# Substitutions in a nanobody designed against Labrys HPr

The target is an HPr family phosphocarrier protein from Labrys.

Target sequence: MLDMDRTLTGKALLTNTIGLHARPSVKLTQLAKRFQSTIRLALEESGPWIDAKSPVKVMRARAPKGSMLYFNVSGPDDEAALAAILALIEDKFGEE

Starting nanobody, numbered sequentially along the chain: EVQLVESGGGLVQAGGSLRLSCVASGITIEDYLMAWYRQPPGNERDWVATILNEHKYYADSVKGRFTVSRDNAKNTLYLQMNSLEPEDTATYYCWDFESNIWGQGTLVTVSS

This is the structural model for those sequences.
């Protein structure tokens, strides 16, 4: 198996008060866009998967506080991308 | 203007330790997503560690051996490297996500 076909997975609990509203969604997508990897997000481990680089799609997920967010990441900077996203969510999007 | 200056590199024997520093100016490192990367000779730059406030993440190859930290009063990011192996030989860079600014790098050479 070639390493370029791997999918890195991760998850994070939303603990910020407003969940994935407009401003957290924009911050998440702006961070995701800095990485070359494909980054997908779901509210359930089985999907449906959405593009984490799309602010419209991320905001439409309307994930409230307490939701578990699941991530699939594929690409050359996959570890760095996942680490950055998990750090942002754990930091409550710098809002608290 | 944002500037990052790494220091602390050098020659060390396998099993040894080094602490790298990255002094930032033009930004306050508190609340900034920052990372350490390394570029082994003849290879591409590899991610090592990321820090955002108290939240820290490490590449699998360095977990348990390296610790990233910061001193907000000195506006300095650190990388403590323990149990060094020859495969850790690289130029180490600190990186700031918001500005996409890299330091000049500090060379670490681990001899067997």
């Amino acid at each position: 198996m070639l390493d370029m076909d791997r999918t890195l997975t991760g998850k994070a609990l939303l603990t910020n008060t407003i969940g994935l509203h407009a401003r957290p969604s924009v911050k998440l997508t702006q961070l995701a866009k800095r990485f070359q990897s494909t980054i997908r997000l779901a509210l359930e481990e089985s999907g449906p998967w959405i593009d984490a680089k799309s602010p419209v799609k991320v905001m439409r997920a309307r994930a409230p506080k307490g939701s578990m967010l699941y991530f699939n990441v594929s690409g050359p900077d996959d570890e760095a991308a996942l680490a950055a996203i998990l750090a942002l969510i754990e930091d409550k999007f710098g809002e608290e | 203007e944002v500037q990052l200056v790494e220091s602390g590199g050098g020659l060390v024997q396998a099993g040894g330790s080094l602490r790298l520093s990255c002094v930032a100016s033009g930004i306050t490192i508190e609340d900034y997503l920052m990372a350490w990367y390394r570029q082994p000779p003849g290879n591409e730059r590899d991610w090592v560690a990321t820090i955002l406030n108290e939240h820290k993440y490490y590449a699998d190859s360095v977990k348990g051996r390296f610790t990233v930290s910061r001193d907000n009063a000195k506006n300095t990011l650190y990388l403590q490297m323990n149990s060094l192996e020859p495969e850790d030989t690289a130029t180490y860079y600190c990186w700031d996500f918001e500005s996409n600014i890299w330091g000049q790098g500090t060379l670490v050479t681990v001899s067997s």

Every structure here is computed, and every statement about binding is a prediction, with no measurement behind it.

1. L33F enlarges a CDR1 leucine that rests against target Leu31 and Ala84. Predicted affinity falls sharply. Phenylalanine reaches the same residues, but binder His55 loses touch with target Ala87, suggesting that the ring nudges CDR2 out of place.

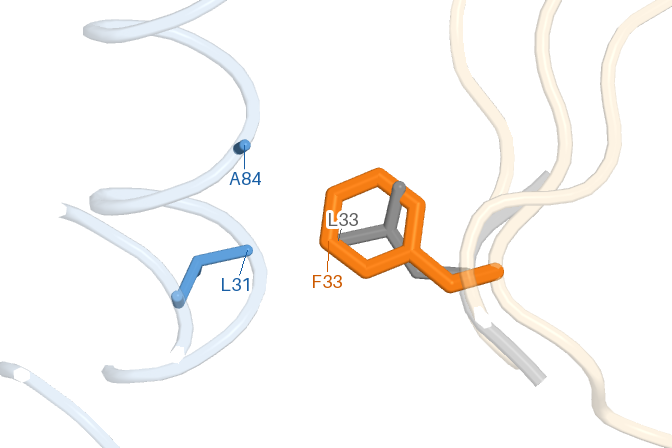
L33F beside target Leu31 and Ala84, with the old side chain gray, the new one orange and target residues blue. Each close-up shows one of several predicted models, with close polar atoms joined by dashes; a bond that most other predictions lack is treated as absent in the text.

2. Y57W replaces a CDR2 tyrosine that lies across target Ala83, Leu86 and Ala87 and hydrogen-bonds to Glu90. It is predicted to be very harmful. The nanobody cannot be placed reliably, perhaps because the indole is bulkier and lacks the hydroxyl.

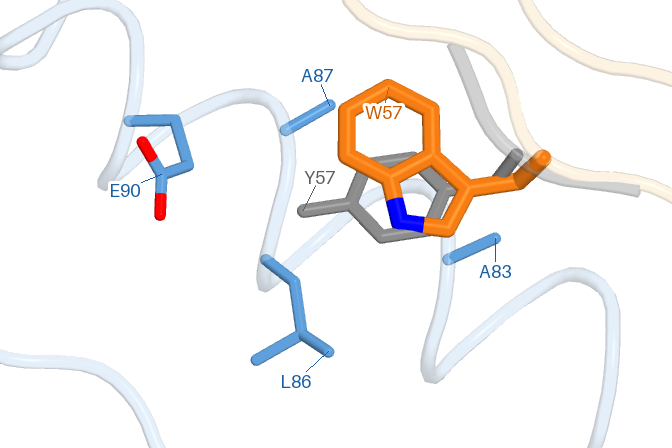
Y57W with target Ala83, Leu86, Ala87 and Glu90.

3. F97L/N100Q alters CDR3, where Phe97 contacts target Leu31 and Arg34, its backbone hydrogen-bonding to the arginine, and Asn100 grazes Arg34. The predicted effect is neutral, so the starting design stays. Leu97 keeps the packing without the hydrogen bond, while Gln100 leans more fully on Arg34, possibly compensating.

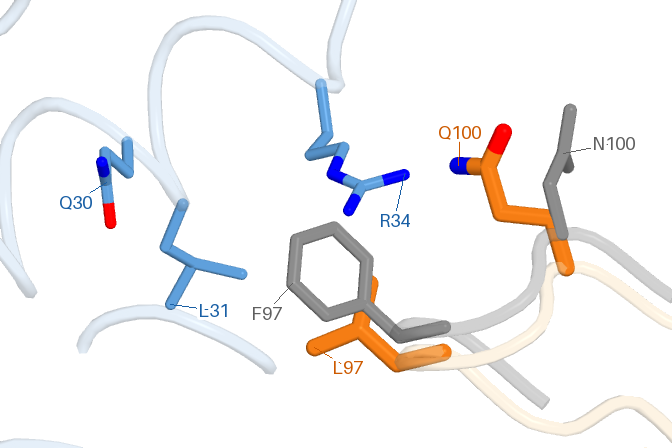
F97L/N100Q with target Gln30, Leu31 and Arg34.

4. E30A/H55V changes a CDR1 glutamate with no stable target contact and a CDR2 histidine that touches target Ala87, Glu90 and Asp91, hydrogen-bonding to the Glu90 backbone. The variant comes out ahead in the prediction and becomes the working design. Ala30 stays clear, and Val55 sits against Ala87 and Glu90 without that bond. A compact nonpolar group may suit this spot, though removing a negative charge could also contribute.

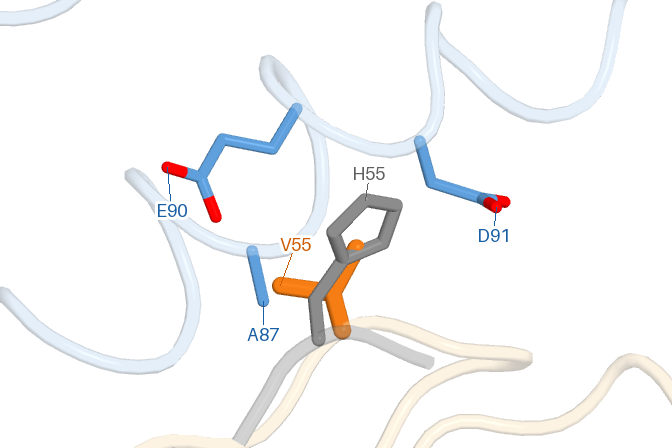
H55V with target Ala87, Glu90 and Asp91.

5. Y57F/E98K removes the hydroxyl that bonds to target Glu90 and reverses the charge of a CDR3 residue brushing target Arg34. Predicted affinity drops steeply. Phe57 keeps the ring's packing, and Lys98 remains marginal. The lost hydrogen bond is a likely cause, although lysine near arginine may also be unfavorable.

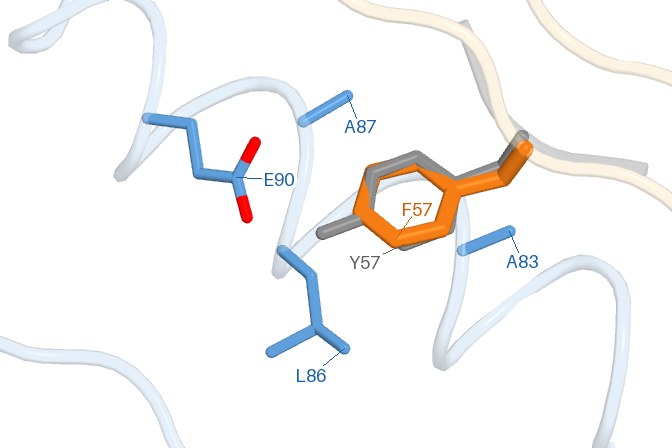
Y57F with target Ala83, Leu86, Ala87 and Glu90.

6. Y57A/F97Y strips the tyrosine from the target helix bearing Ala83 and Glu90, and adds a hydroxyl to Phe97, currently against target Gln30, Leu31 and Arg34. The predicted effect is negative. Ala57 only skims Ala83. Tyr97 gains a hydrogen bond to the Leu31 backbone, and the backbone of binder Glu98 gains one to Arg34, but these seem insufficient to replace the lost ring.

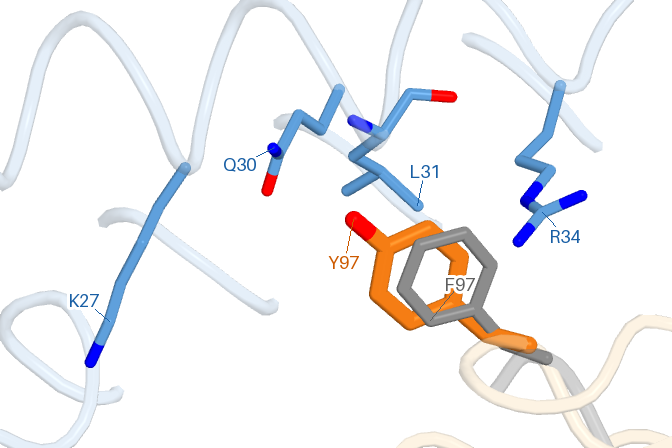
F97Y with target Lys27, Gln30, Leu31 and Arg34.

7. Y57D/E98L puts an acid in place of the tyrosine bonded to target Glu90, and a leucine at the edge of target Arg34. The pair comes out far behind in the prediction. No dependable binding mode emerges. Aspartate would plausibly cover the nonpolar patch poorly and repel Glu90.

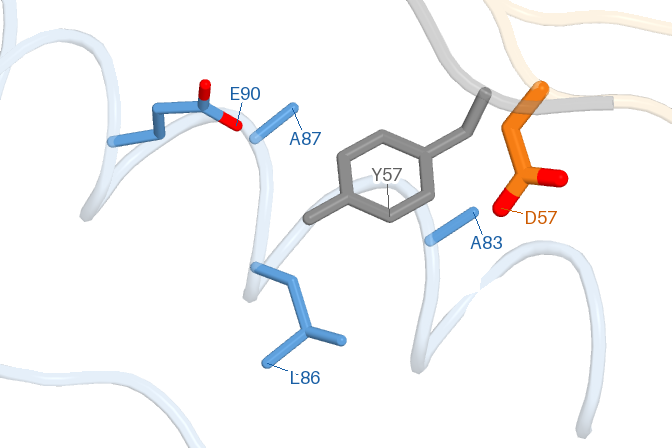
Y57D with target Ala83, Leu86, Ala87 and Glu90.

8. L52Y/F97W enlarges both CDR2 Leu52, which nestles against target Ala87, Leu88 and Asp91, and Phe97, beside target Gln30, Leu31 and Arg34. This is predicted to be strongly harmful. Tyr52 keeps the leucine's partners and binder Glu98 gains a backbone bond to Arg34, but Trp97 loses Gln30 and binder Leu33 loses Leu31. The added bulk may prevent close seating.

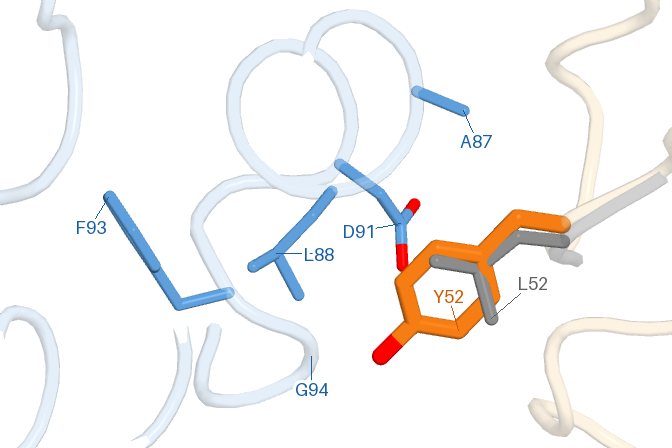
L52Y with target Ala87, Leu88, Asp91, Phe93 and Gly94.

9. N53R/Y57E puts charges on two CDR2 residues, Asn53 and Tyr57, which hydrogen-bond to target Asp91 and Glu90 respectively. Predicted affinity falls a long way. Arg53 forms a salt bridge with Asp91, but Glu57 retains only target Ala83 and sits near the like charge of Glu90. Repulsion and lost packing probably outweigh any gain.

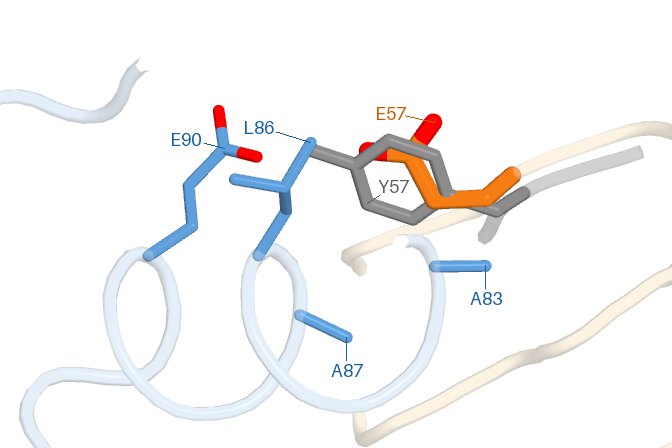
Y57E with target Ala83, Leu86, Ala87 and Glu90.

10. Y57Q/E98L exchanges the tyrosine spanning target Ala83 to Glu90 for a neutral amide, and again replaces the glutamate near target Arg34. The predicted effect is strongly negative. Gln57 reaches only Ala83, and Leu98 hardly meets Arg34. Even without charge repulsion, a flexible polar chain seems a poor stand-in for the ring.

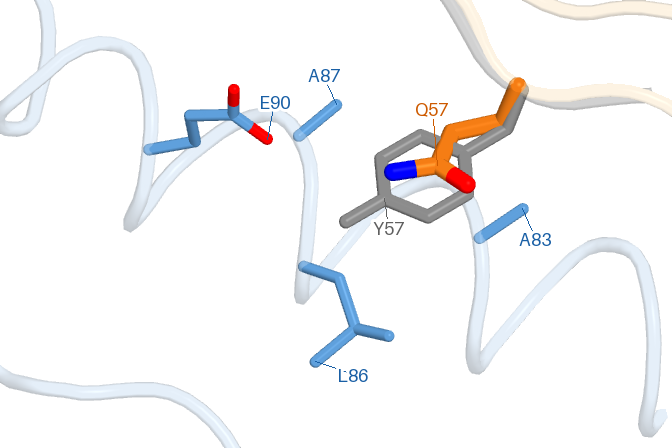
Y57Q with target Ala83, Leu86, Ala87 and Glu90.

11. F97I substitutes a branched aliphatic chain for the ring against target Gln30, Leu31 and Arg34. It is predicted to be helpful and joins the working design. Ile97 keeps the backbone bond to Arg34 and now lies against Arg34 and Phe35. Binder Leu33 loses Leu31 and binder Asn100 loses Arg34, so the gain likely reflects a better fit at Phe35.

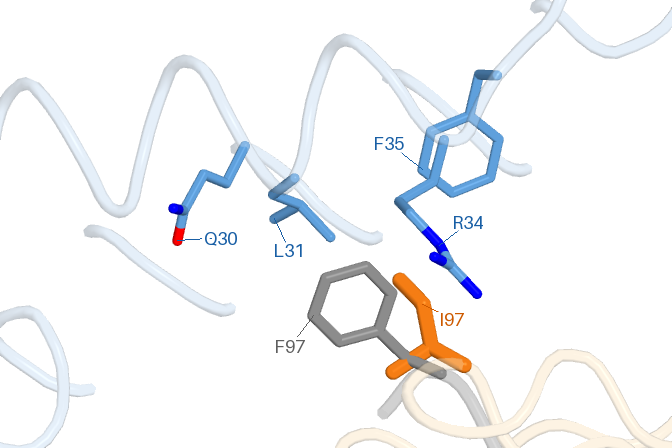
F97I with target Gln30, Leu31, Arg34 and Phe35.

12. L52F/Y57L moves the aromatic ring between two positions flanking target Ala87, with Leu52 also touching Leu88 and Tyr57 bonding to Glu90. The variant lands far behind in the prediction. Its placement on the target is uncertain, so no contacts explain the loss.

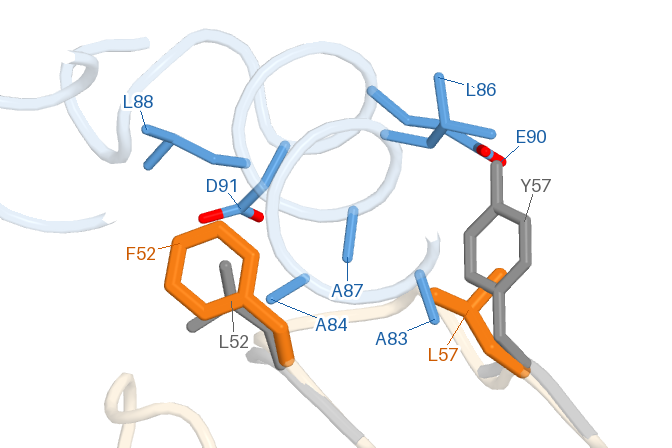
L52F/Y57L laid onto the earlier design's pose, with target Ala83, Ala87, Leu88, Glu90 and Asp91.

13. Y57N/S99D shortens the tyrosine bonded to target Glu90 and charges a CDR3 serine with no lasting target contact. Predicted affinity falls heavily. Asn57 holds only target Ala83, and binder Val55 loses a contact with Asp91. Asp99 grazes target Arg34, and binder Leu33, Trp95 and Asn100 gain contacts, apparently too little to offset the tyrosine.

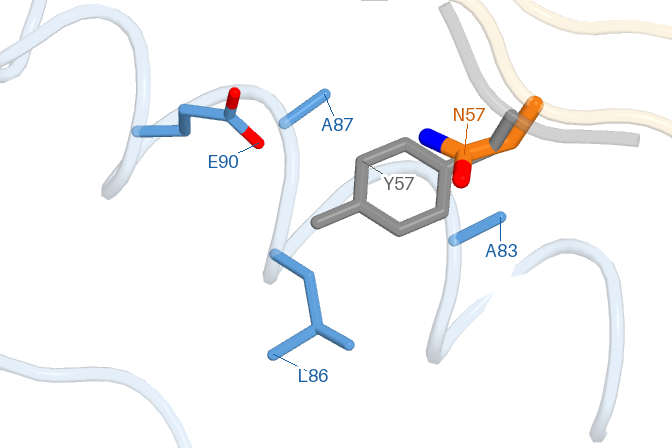
Y57N with target Ala83, Leu86, Ala87 and Glu90.

14. L33I/L52Y replaces the leucine now touching target Ala84 and the one against target Ala87, Leu88 and Asp91. The combination is predicted to be very harmful. Ile33 shifts to Leu31 and Leu88, Tyr52 extends to hydrogen-bond with the target Gly94 backbone, and binder Val55 loses Asp91. The contacts alone do not explain so large a loss.

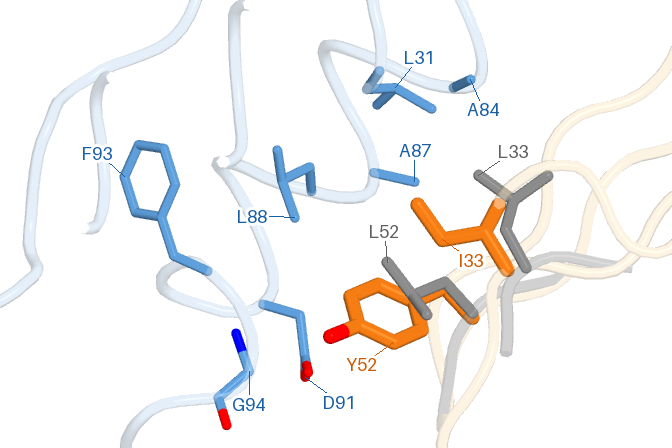
L33I/L52Y with target Leu31, Ala84, Ala87, Leu88, Asp91 and Gly94.

15. W95A/I97V trims CDR3 Trp95, which has no consistent target contact here, and Ile97, which engages target Arg34 and Phe35. The pair is predicted to be harmless but brings no gain, and is not kept. Ala95 makes no contact, Val97 holds only Phe35, and binder Tyr57 adds packing against target Glu90. The Phe35 contact may be what matters most at position 97.

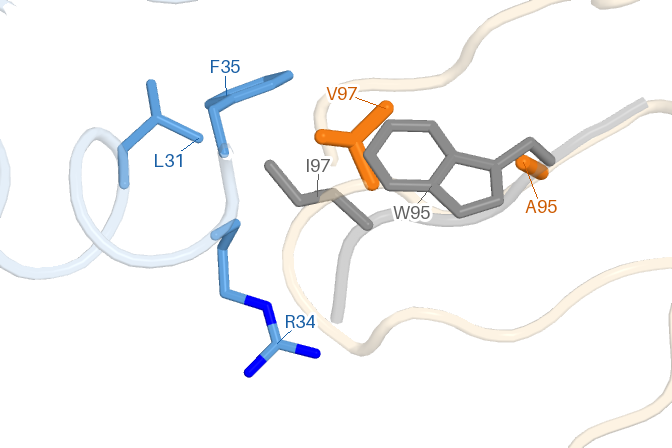
W95A/I97V with target Leu31, Arg34 and Phe35.

16. L52H puts a polar ring in place of the leucine against target Ala87, Leu88 and Asp91. Predicted affinity falls. His52 hydrogen-bonds to Asp91 but gives up Leu88, and binder Val55 loses Asp91. Although binder Leu33 and Asn100 regain contacts, nonpolar packing at position 52 appears worth more than the new bond.

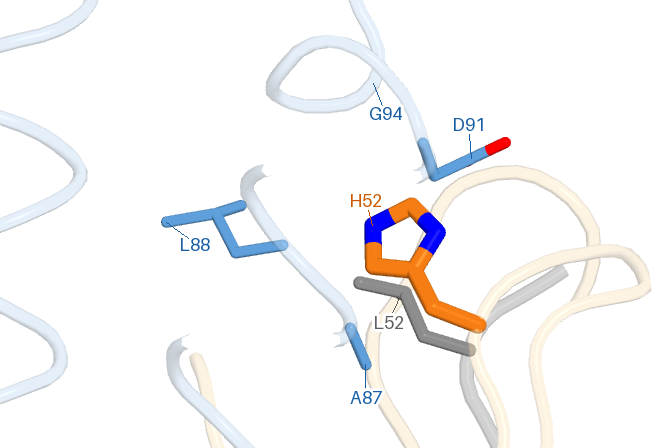
L52H with target Ala87, Leu88, Asp91 and Gly94.

17. L52P/E98T changes that same leucine beside target Leu88 and the glutamate brushing target Arg34. The predicted effect is large and negative. Thr98 gains a backbone bond to Arg34, but Pro52 touches only target Ala87, and binder Asn53 and Val55 both lose packing. Proline probably distorts CDR2 as well as covering less surface.

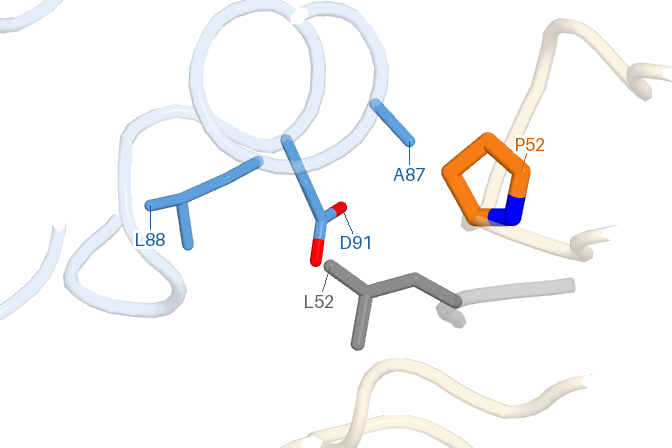
L52P with target Ala87, Leu88 and Asp91.

18. D31G/E98M removes two binder acids, CDR1 Asp31, with no stable target contact, and Glu98, at the fringe of target Arg34. Predicted affinity rises, and this becomes the working design. Gly31 stays clear, while Met98 reaches target Gln30 and Leu31 and bonds through its backbone to Arg34. Binder Leu33 regains Leu31, and Trp95 and Asn100 settle against Arg34. Methionine's flexible nonpolar reach is the likelier cause, though the substitutions are not tested separately.

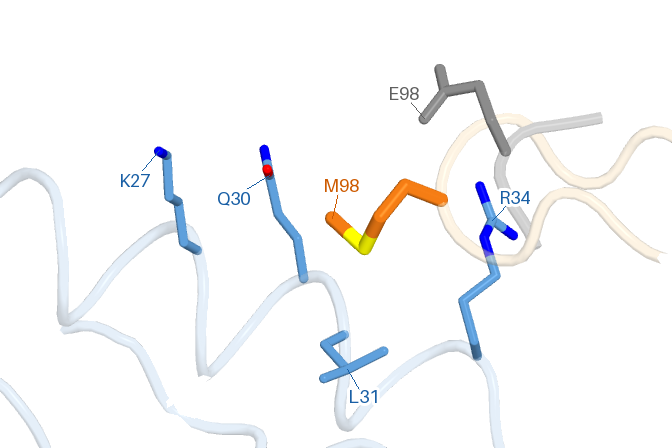
E98M with target Lys27, Gln30, Leu31 and Arg34.

19. N53L/M98S replaces the asparagine hydrogen-bonded to target Asp91 and the methionine against target Gln30 and Leu31. The variant comes out far behind in the prediction. Leu53 touches Asp91 without bonding, and Ser98 keeps only its backbone bond to target Arg34. Binder Leu52 also loses Leu88, and Ile97 loses Phe35, so both sides of the interface seem to loosen.

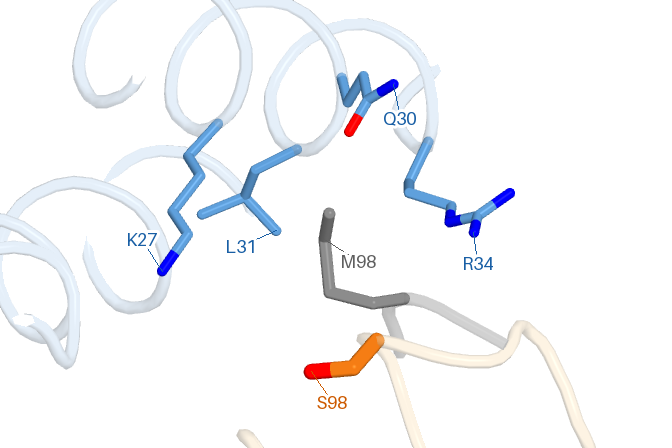
M98S with target Lys27, Gln30, Leu31 and Arg34.

The best design overall is variant 18, carrying E30A/D31G/H55V/F97I/E98M. It is far ahead of the start in predicted affinity, and its interface is modelled with confidence.

Final sequence: EVQLVESGGGLVQAGGSLRLSCVASGITIAGYLMAWYRQPPGNERDWVATILNEVKYYADSVKGRFTVSRDNAKNTLYLQMNSLEPEDTATYYCWDIMSNIWGQGTLVTVSS

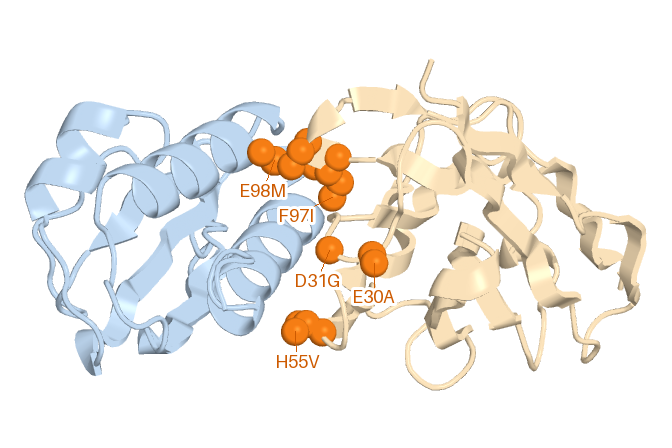
The final complex, with the target pale blue, the binder pale orange and side chains that differ from the start as orange spheres.

The predictions favor close nonpolar packing along the target helix from Glu79 to Asp91, with hydrogen bonds to the acids at its far end. Binder Tyr57 supplies both, covering target Ala83, Leu86 and Ala87 and bonding to Glu90. Every variant replacing it falls behind, though most carry a second substitution. Around it, the favored binder residues are leucine at 52 against target Leu88, a compact valine at 55, and asparagine at 53 for target Asp91. Framework Trp47, never varied, covers target Glu79, Ala80 and Ala83.

On the target's Gln30 to Phe35 stretch, the predictions favor binder leucine at 33 near Leu31, a beta-branched nonpolar residue at 97 against Phe35, and methionine at 98 reaching Gln30 and Leu31, with the CDR3 backbone bonding to Arg34. They argue against rings at binder positions 33 and 52, proline at 52, acids at 57 facing target Glu90, and giving up nonpolar packing for an extra polar contact.